The target was a bacterial macro domain-containing protein with this sequence: MERHTKIFVFGSNLAGRHGKGAALFARQYHGAINGKGEGFQGASYAIPTKNQKLESLPLEQIKEAANRFKAFAATHPEMLFQVTPIGCGLAGYVPVEIAPMFEGCPDNCELPDEFRKVLERQAFF

The starting binder was a nanobody, numbered here sequentially along its chain: QVQLVESGGGLVQAGGSLRLSCAASGSIDDDAVRGWYRQAPGKQRELVAAIITETFTIYADSVKGRFTLSRDNAKNTVYLQMNSLKPEDTAVYYCNVVGDKPYWGQGTQVTVSS

Here is the predicted structure of the unmutated complex.
């Protein structure tokens, strides 16, 4: 009954050049599609954090992509999304800047510990 | 170029423990994905565990709670602590590092006897 398809959620670039690190790992082992910079692909979901030149996207653009992810996750309760700390590696942001974008994430999203800790502190207020 | 050397494999009785080590030579970016795969005879290679970031590690369901993946940044080494071993854990275990390209170790045999 509660058989969930696990989806690897990783930070990407807009060109979908999954050429190193977590993005290459997703392409090789989770079905990420070279050339597809955003959205559901194979057993993965790409949230863009860098542009086509691999420069960090402004936080507002990342927030828009995170909102699209949350909408997708809400309509797919049969999937379990394993969210990595997107934007906090090569894109150079820190959890306090990114984690708020995942506030209100559906129940089928497993957030990384460092994002949960930020959201828990913010929920006190 | 990166070369990976595995160690720590061997023969162990069911319920026992082993610790696998993978030492990397050469330069590896901090954002590389480091992990372990295994392949039993007649089966496809499967992911065992992978460190995605310093704070985020994934595990195969079959090993969750029994295996622990960790790394020592100073020694450029990853470890797979394998507890409560079962005969179905018998396989060749391969270290894998995904940086600018995937790198593989030569494999180390783990045999769990009942």
């Amino acid at each position: 009954m509660e058989r969930h398809t696990k989806i690897f959620v990783f930070g990407s670039n807009l060109a979908g050049r999954h050429g190193k690190g977590a993005a290459l790992f997703a392409r090789q082992y989770h079905g990420a599609i070279n050339g597809k910079g955003e959205g559901f692909q194979g057993a993965s979901y790409a949230i863009p954090t860098k542009n086509q030149k691999l420069e960090s996207l402004p936080l507002e653009q990342i927030k828009e992509a995170a909102n699209r992810f949350k909408a997708f996750a809400a309509t797919h309760p049969e999937m379990l999304f394993q969210v990595t700390p997107i934007g906090c590696g090569l894109a150079g942001y820190v959890p306090v800047e990114i984690a708020p974008m995942f506030e209100g994430c559906p129940d089928n999203c497993e957030l990384p510990d460092e994002f949960r800790k930020v959201l828990e502190r913010q929920a006190f207020f | 170029q990166v070369q990976l050397v595995e160690s720590g494999g061997g023969l162990v009785q069911a319920g026992g423990s082993l610790r696998l080590s993978c030492a990397a030579s050469g330069s590896i970016d901090d954002d590389a994905v480091r992990g372990w795969y295994r392949q039993a005879p007649g089966k496809q290679r499967e992911l065992v565990a992978a460190i995605i970031t310093e704070t985020f590690t994934i595990y195969a369901d079959s090993v969750k709670g029994r295996f622990t993946l960790s790394r020592d940044n100073a020694k450029n080494t990853v470890y797979l602590q394998m507890n409560s071993l079962k005969p179905e854990d018998t396989a060749v275990y391969y270290c894998n590092v995904v940086g600018d390209k995937p790198y593989w170790g030569q494999g180390t045999q783990v045999t769990v006897s009942s």

All structures and outcomes that follow were predicted by computer, and none was tested experimentally.

The first variant carried F56T in CDR2 and K101Q in CDR3, and it ranked worse than the start. The binder's Phe56 had rested against target residues Thr84, Pro85 and Pro112, while its Lys101 only grazed the target's Leu24. Losing the aromatic ring was a plausible cause, but the variant could not be placed reliably on the target, and the two substitutions were not separated.

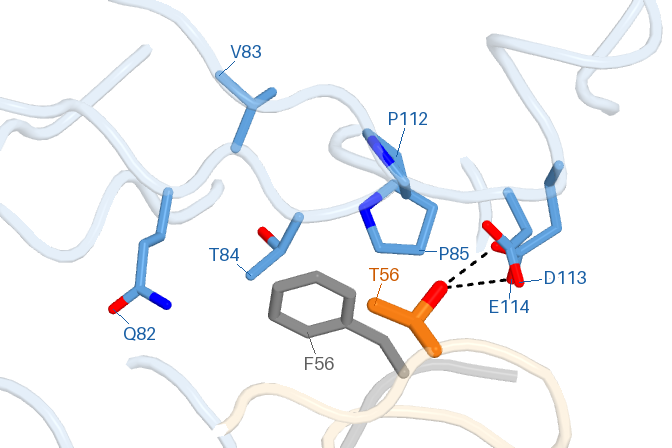
F56T is shown near the target's Thr84, Pro85 and Pro112, with the old side chain gray, the new one orange and target residues blue. The close-ups each come from a single predicted structure, whose polar contacts are dashed; the text goes by what most predictions agree on, which may be fewer bonds.

F56Y, on its own, left the ranking about where it was. Tyrosine covered the same target residues as phenylalanine, Thr84, Pro85 and Pro112, so the extra hydroxyl seemed to matter little. The starting sequence remained the working design.

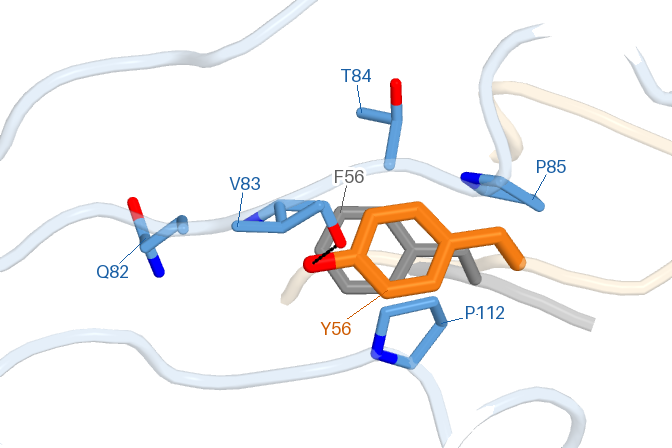
F56Y is shown beside the target's Thr84, Pro85 and Pro112.

Next came E54R in CDR2 with G99D in CDR3, and the predicted effect was positive. Neither glutamate nor arginine at binder position 54 held a steady contact, and Asp99 kept the backbone hydrogen bond that glycine had made to the target's Gly21. The visible gain lay elsewhere, as the binder's Asp29 now packed against its salt-bridge partner, the target's Lys20. This comparison could not divide the credit, and both substitutions entered the working design.

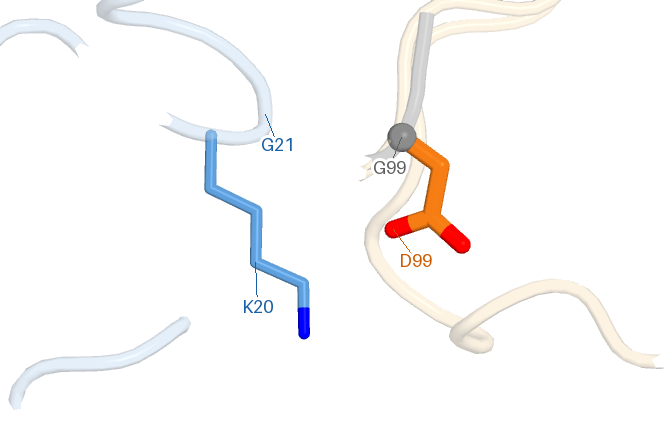
G99D is drawn with the target's Lys20 and Gly21.

V33I, in CDR1, was computed to be unfavorable. Both side chains sat against the target's Gly21, Ala22 and Phe25, so the contacts gave no explanation. Perhaps valine already filled the space, leaving little room for another carbon.

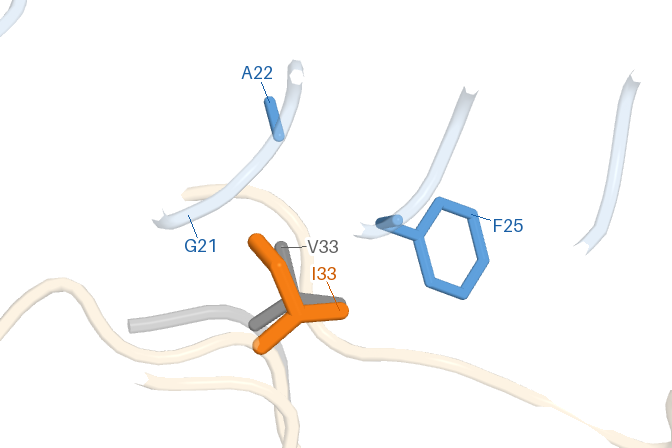
V33I appears with the target's Gly21, Ala22 and Phe25.

A variant combining T53V and F56Y in CDR2 was predicted to bind more tightly, and it became the working design. The binder's Val53 lay against the target's Pro85, as threonine had, and the ring at binder position 56 kept its partners. Trading a hydroxyl for a methyl may suit the nonpolar face of a proline. The earlier neutral result for F56Y fitted that idea, although T53V was never tried alone.

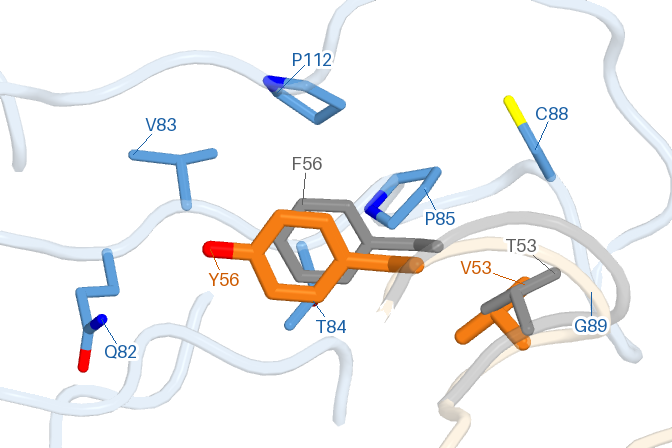
T53V and F56Y are shown around the target's Thr84, Pro85 and Pro112.

With Y56W, the design ranked far worse. Tryptophan still reached the target's Thr84, Pro85 and Pro112, but the binder's nearby Ile58 lost its contact with the target's Phe25. The double ring may have been too bulky to fit without shifting its neighbors.

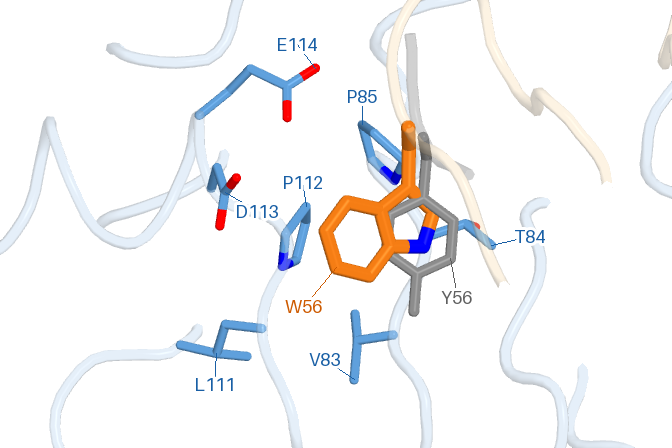
Y56W is drawn beside the target's Thr84, Pro85 and Pro112.

The predicted effect of D99T was negative. The hydrogen bond to the target's Gly21 survived, as a bond between backbones can. In the binder's CDR1, however, Asp29 stopped packing against the target's Lys20, and Asp31 lost its contact with the target's Gly89 and its hydrogen bond to the Leu90 backbone. This suggested that Asp99 helped position a neighboring loop.

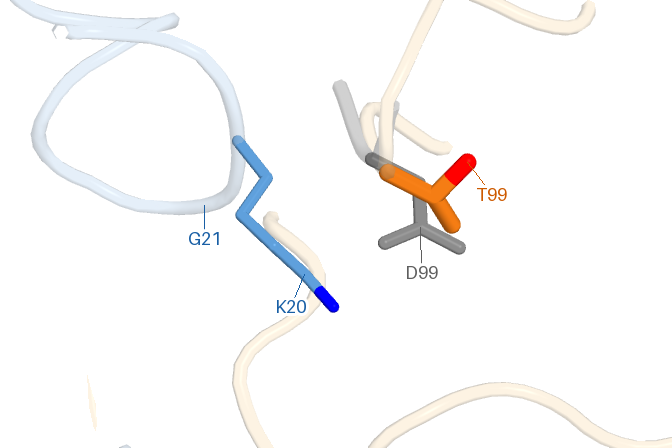
D99T appears next to the target's Lys20 and Gly21.

I58M, in CDR2, was computed to be favorable and was carried forward. Isoleucine had touched the target's Phe25, whereas methionine reached Phe8 as well. Its longer, flexible side chain probably helped, and sulfur generally sits well against aromatic rings.

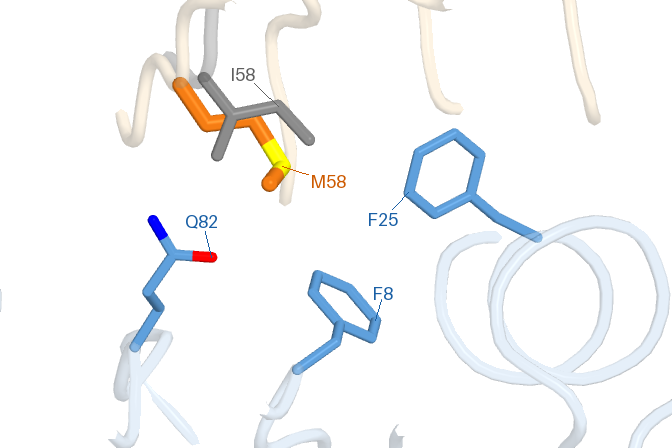
I58M is shown with the target's Phe8, Phe25 and Gln82.

In CDR3, P102D ranked better and joined the working design. Proline had leaned on the target's Gln28, and aspartate kept that contact while adding a hydrogen bond to the target's Tyr29, whose hydroxyl is a natural partner for a carboxylate. Meanwhile, the binder's Arg54 exchanged a hydrogen bond to the backbone of the target's Cys88 for packing against that residue, and formed a salt bridge with the target's Glu114. The new interactions apparently outweighed a loss at the binder's Asp31, which let go of the target's Gly89 and the Leu90 backbone.

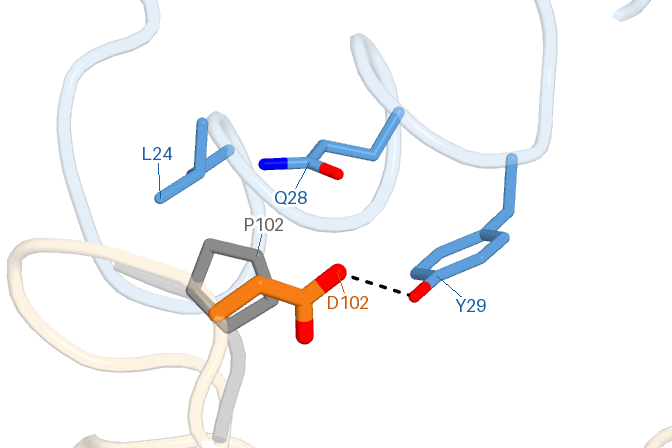
P102D is drawn near the target's Leu24, Gln28 and Tyr29.

Pairing R54V with D100L gave a variant predicted to bind more weakly. The binder's Val54 held no steady contact, giving up arginine's packing on the target's Cys88 and its salt bridge to Glu114. In CDR3, Leu100 settled against the target's Lys20, which aspartate had only brushed. The binder's Thr55 gained a hydrogen bond to Glu114, and its Trp104 replaced its Tyr37 against the target's Tyr29. The lost salt bridge was a likely cost, though either substitution could have contributed.

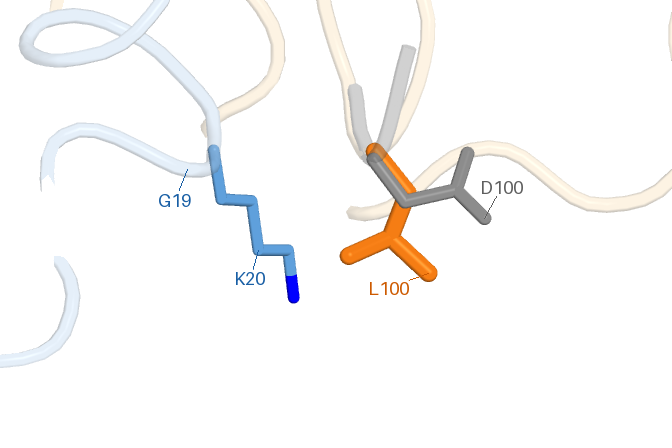
D100L is shown beside the target's Gly19 and Lys20.

For D30G in CDR1 the predicted effect was positive, and the glycine was kept. Aspartate had made no lasting contact, and glycine merely skimmed the target's Leu90. Next door, though, the binder's Asp31 recovered its contact with the target's Gly89 and its hydrogen bond to the Leu90 backbone. Glycine's flexibility, or one less charge in a run of aspartates, may have let the loop settle.

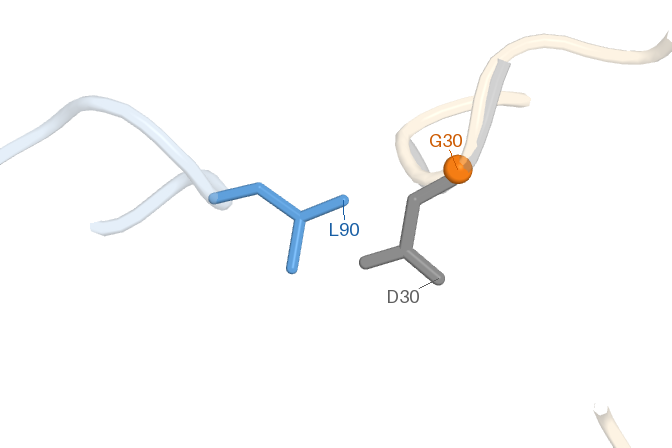
D30G appears with the target's Leu90.

I52V, in CDR2, made no appreciable difference to the ranking and was not adopted. Valine met the target's Phe8 and Phe25 just as isoleucine had, and the binder's Ala50 and Met58 regained contacts with Phe25 that had lapsed along the way. The neighbors may have compensated for the smaller side chain.

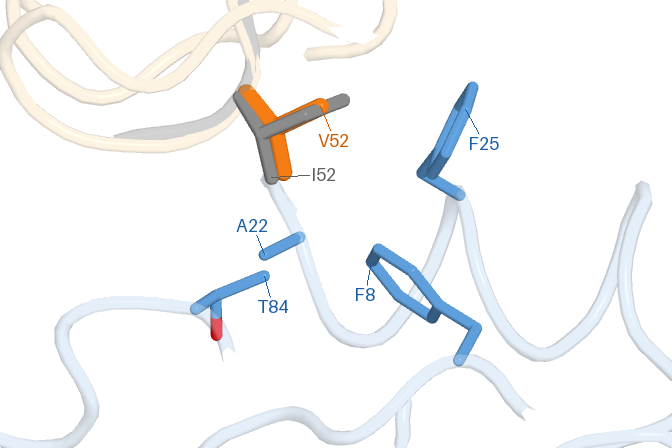
I52V is drawn among the target's Phe8, Ala22, Phe25 and Thr84.

Together, D29M in CDR1 and N96D in CDR3 were computed to be unfavorable. The binder's Met29 lost both the salt bridge and the packing with the target's Lys20, and its Asp31 again slipped from the target's Gly89 and the Leu90 backbone. Binder position 96 scarcely reached the target's Tyr29 with either residue. The contacts pointed toward the lost charge pair, without excluding a cost from N96D.

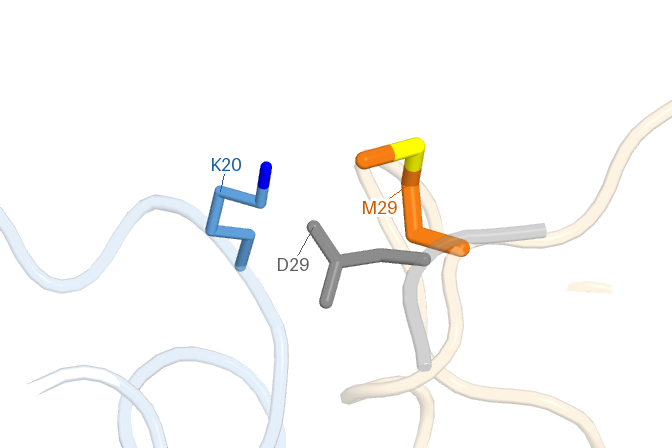
D29M is shown with the target's Lys20.

D29E, which preserved the negative charge, ranked worse. Aspartate had formed a salt bridge with the target's Lys20, but glutamate made only glancing contact with it. Charge alone therefore seemed insufficient, as the longer side chain probably put the carboxylate out of position.

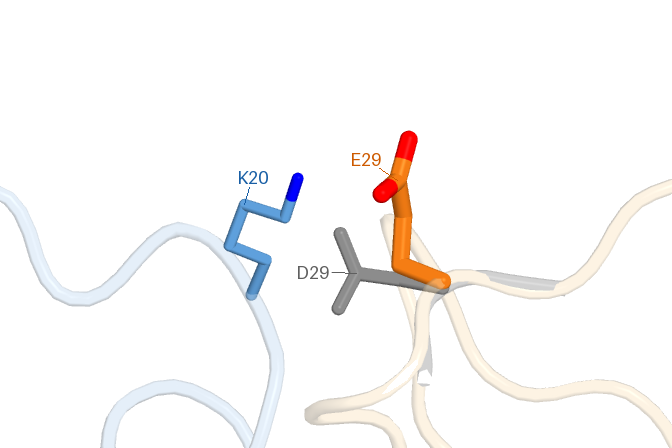
D29E is drawn beside the target's Lys20.

The variant with G30D and R54A was predicted to bind more weakly. The binder's Asp30 lost glycine's light touch on the target's Leu90, and its Ala54 lost all of arginine's contacts, by now with the target's Cys88, Pro95 and Glu114. A hydrogen bond from the binder's Thr55 to Glu114 returned but apparently did not compensate. Both substitutions may have hurt, since glycine had already outranked aspartate at position 30.

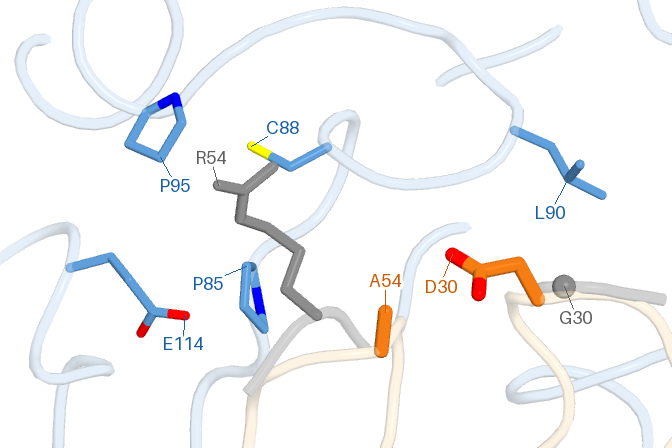
R54A and G30D appear with the target's Cys88, Leu90, Pro95 and Glu114.

R54E and D102P restored two starting residues, and the predicted effect was strongly negative. The binder's Glu54 made no steady contact, and its charge might have been repelled by the target's Glu114, which again bonded to the binder's Thr55. The binder's Pro102 rested on the target's Gln28 but offered no hydrogen bond to Tyr29. Removing polar links from two loops at once could explain the size of the drop.

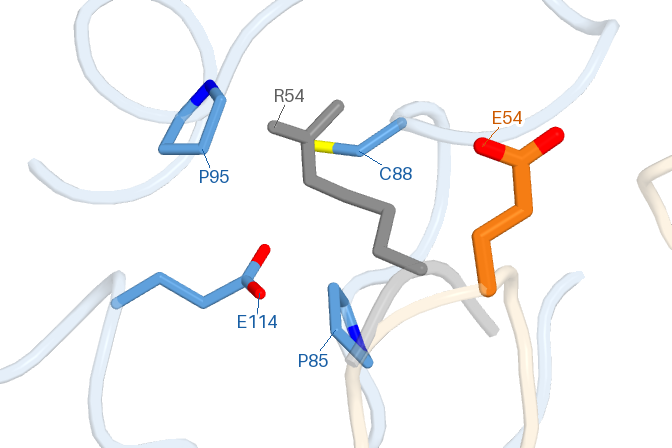
R54E is shown near the target's Cys88, Pro95 and Glu114.

D99G, another return to a starting residue, ranked far worse. The backbone bond to the target's Gly21 remained, while the binder's Asp29 no longer packed against the target's Lys20. This isolated the value of Asp99, although so small a contact change hardly explained so large an effect. Glycine may also have left CDR3 too mobile.

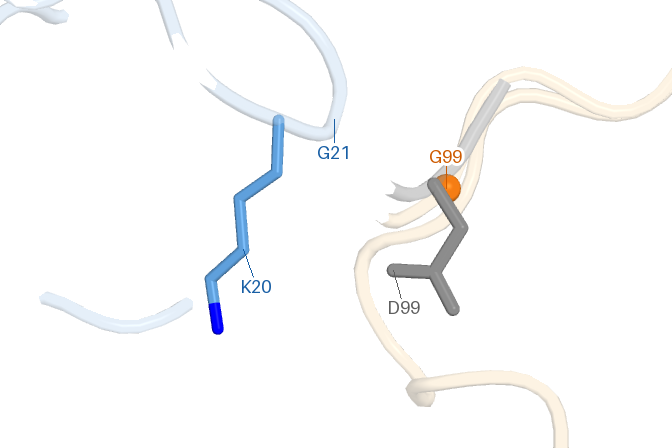
D99G is drawn next to the target's Lys20 and Gly21.

At the same position, D99Q was computed to be unfavorable. Glutamine also kept the backbone bond to the target's Gly21, but the binder's Asp29 lost its packing and salt bridge with the target's Lys20, and its Asp31 left the target's Gly89. Glycine, threonine and glutamine all lacked aspartate's charge, which suggested that a carboxylate near Lys20 helped organize this region.

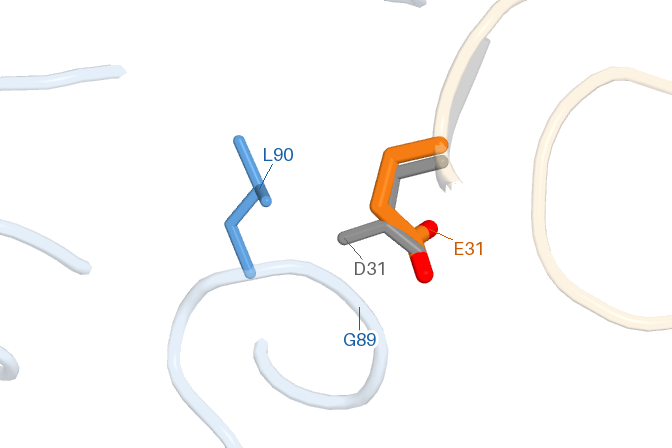
D31E is shown with the target's Gly89 and Leu90.



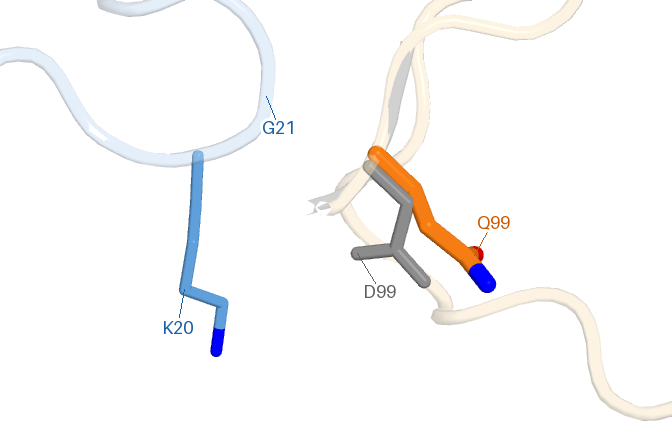
D99Q appears beside the target's Lys20 and Gly21.

Between those two variants at position 99, D31E in CDR1 had been tried on the same working design, and it was predicted to bind more weakly. Aspartate had contacted the target's Gly89 and Leu90 and hydrogen-bonded to the Leu90 backbone, whereas glutamate kept only the packing on Leu90. As at binder position 29, the longer acid seemed to overshoot its partner.

The best design overall was thus the one reached with D30G, which also carried T53V, E54R, F56Y, I58M, G99D and P102D. It ranked far better than the start, had a confidently predicted interface, and read as follows: QVQLVESGGGLVQAGGSLRLSCAASGSIDGDAVRGWYRQAPGKQRELVAAIIVRTYTMYADSVKGRFTLSRDNAKNTVYLQMNSLKPEDTAVYYCNVVDDKDYWGQGTQVTVSS

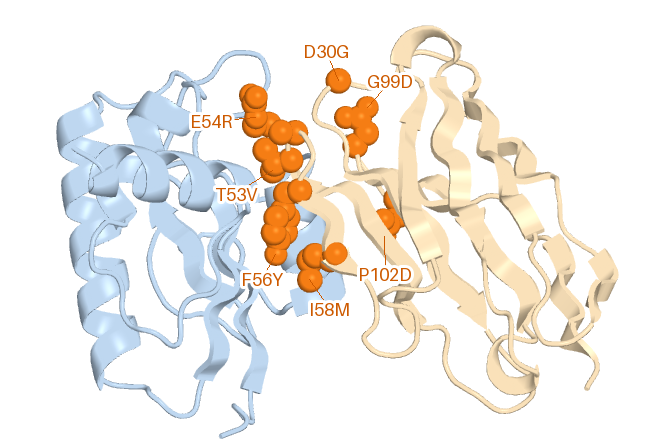
The whole final complex is shown with the target pale blue, the binder pale orange and the side chains that differ from the start as orange spheres.

So what did this target want from a binder? The predictions favored closely fitted nonpolar side chains over its Phe8, Leu24 and Phe25, supplied by the binder's Val33, Ile52, Met58 and Val98, with valine tolerated at 52. Against the target's Pro85 they favored phenylalanine or tyrosine at binder position 56, probably helped by valine at 53.

Around that center, they favored well-placed charges on the binder: Asp29 for the target's Lys20, Asp31 for its Leu90 backbone, Asp102 for its Tyr29 and, judging only from paired substitutions, Arg54 for its Glu114. The binder's Asp99 and Gly30 appeared to support the CDR1 contacts indirectly. In its framework, Tyr37 and Asp61 met the target's Tyr29 and Lys6 but were never varied.

The predictions argued against extra bulk, as with isoleucine at binder position 33 or tryptophan at 56, against lengthening the aspartates at 29 and 31, and against an uncharged residue at 99, even when its own contact with the target stayed the same.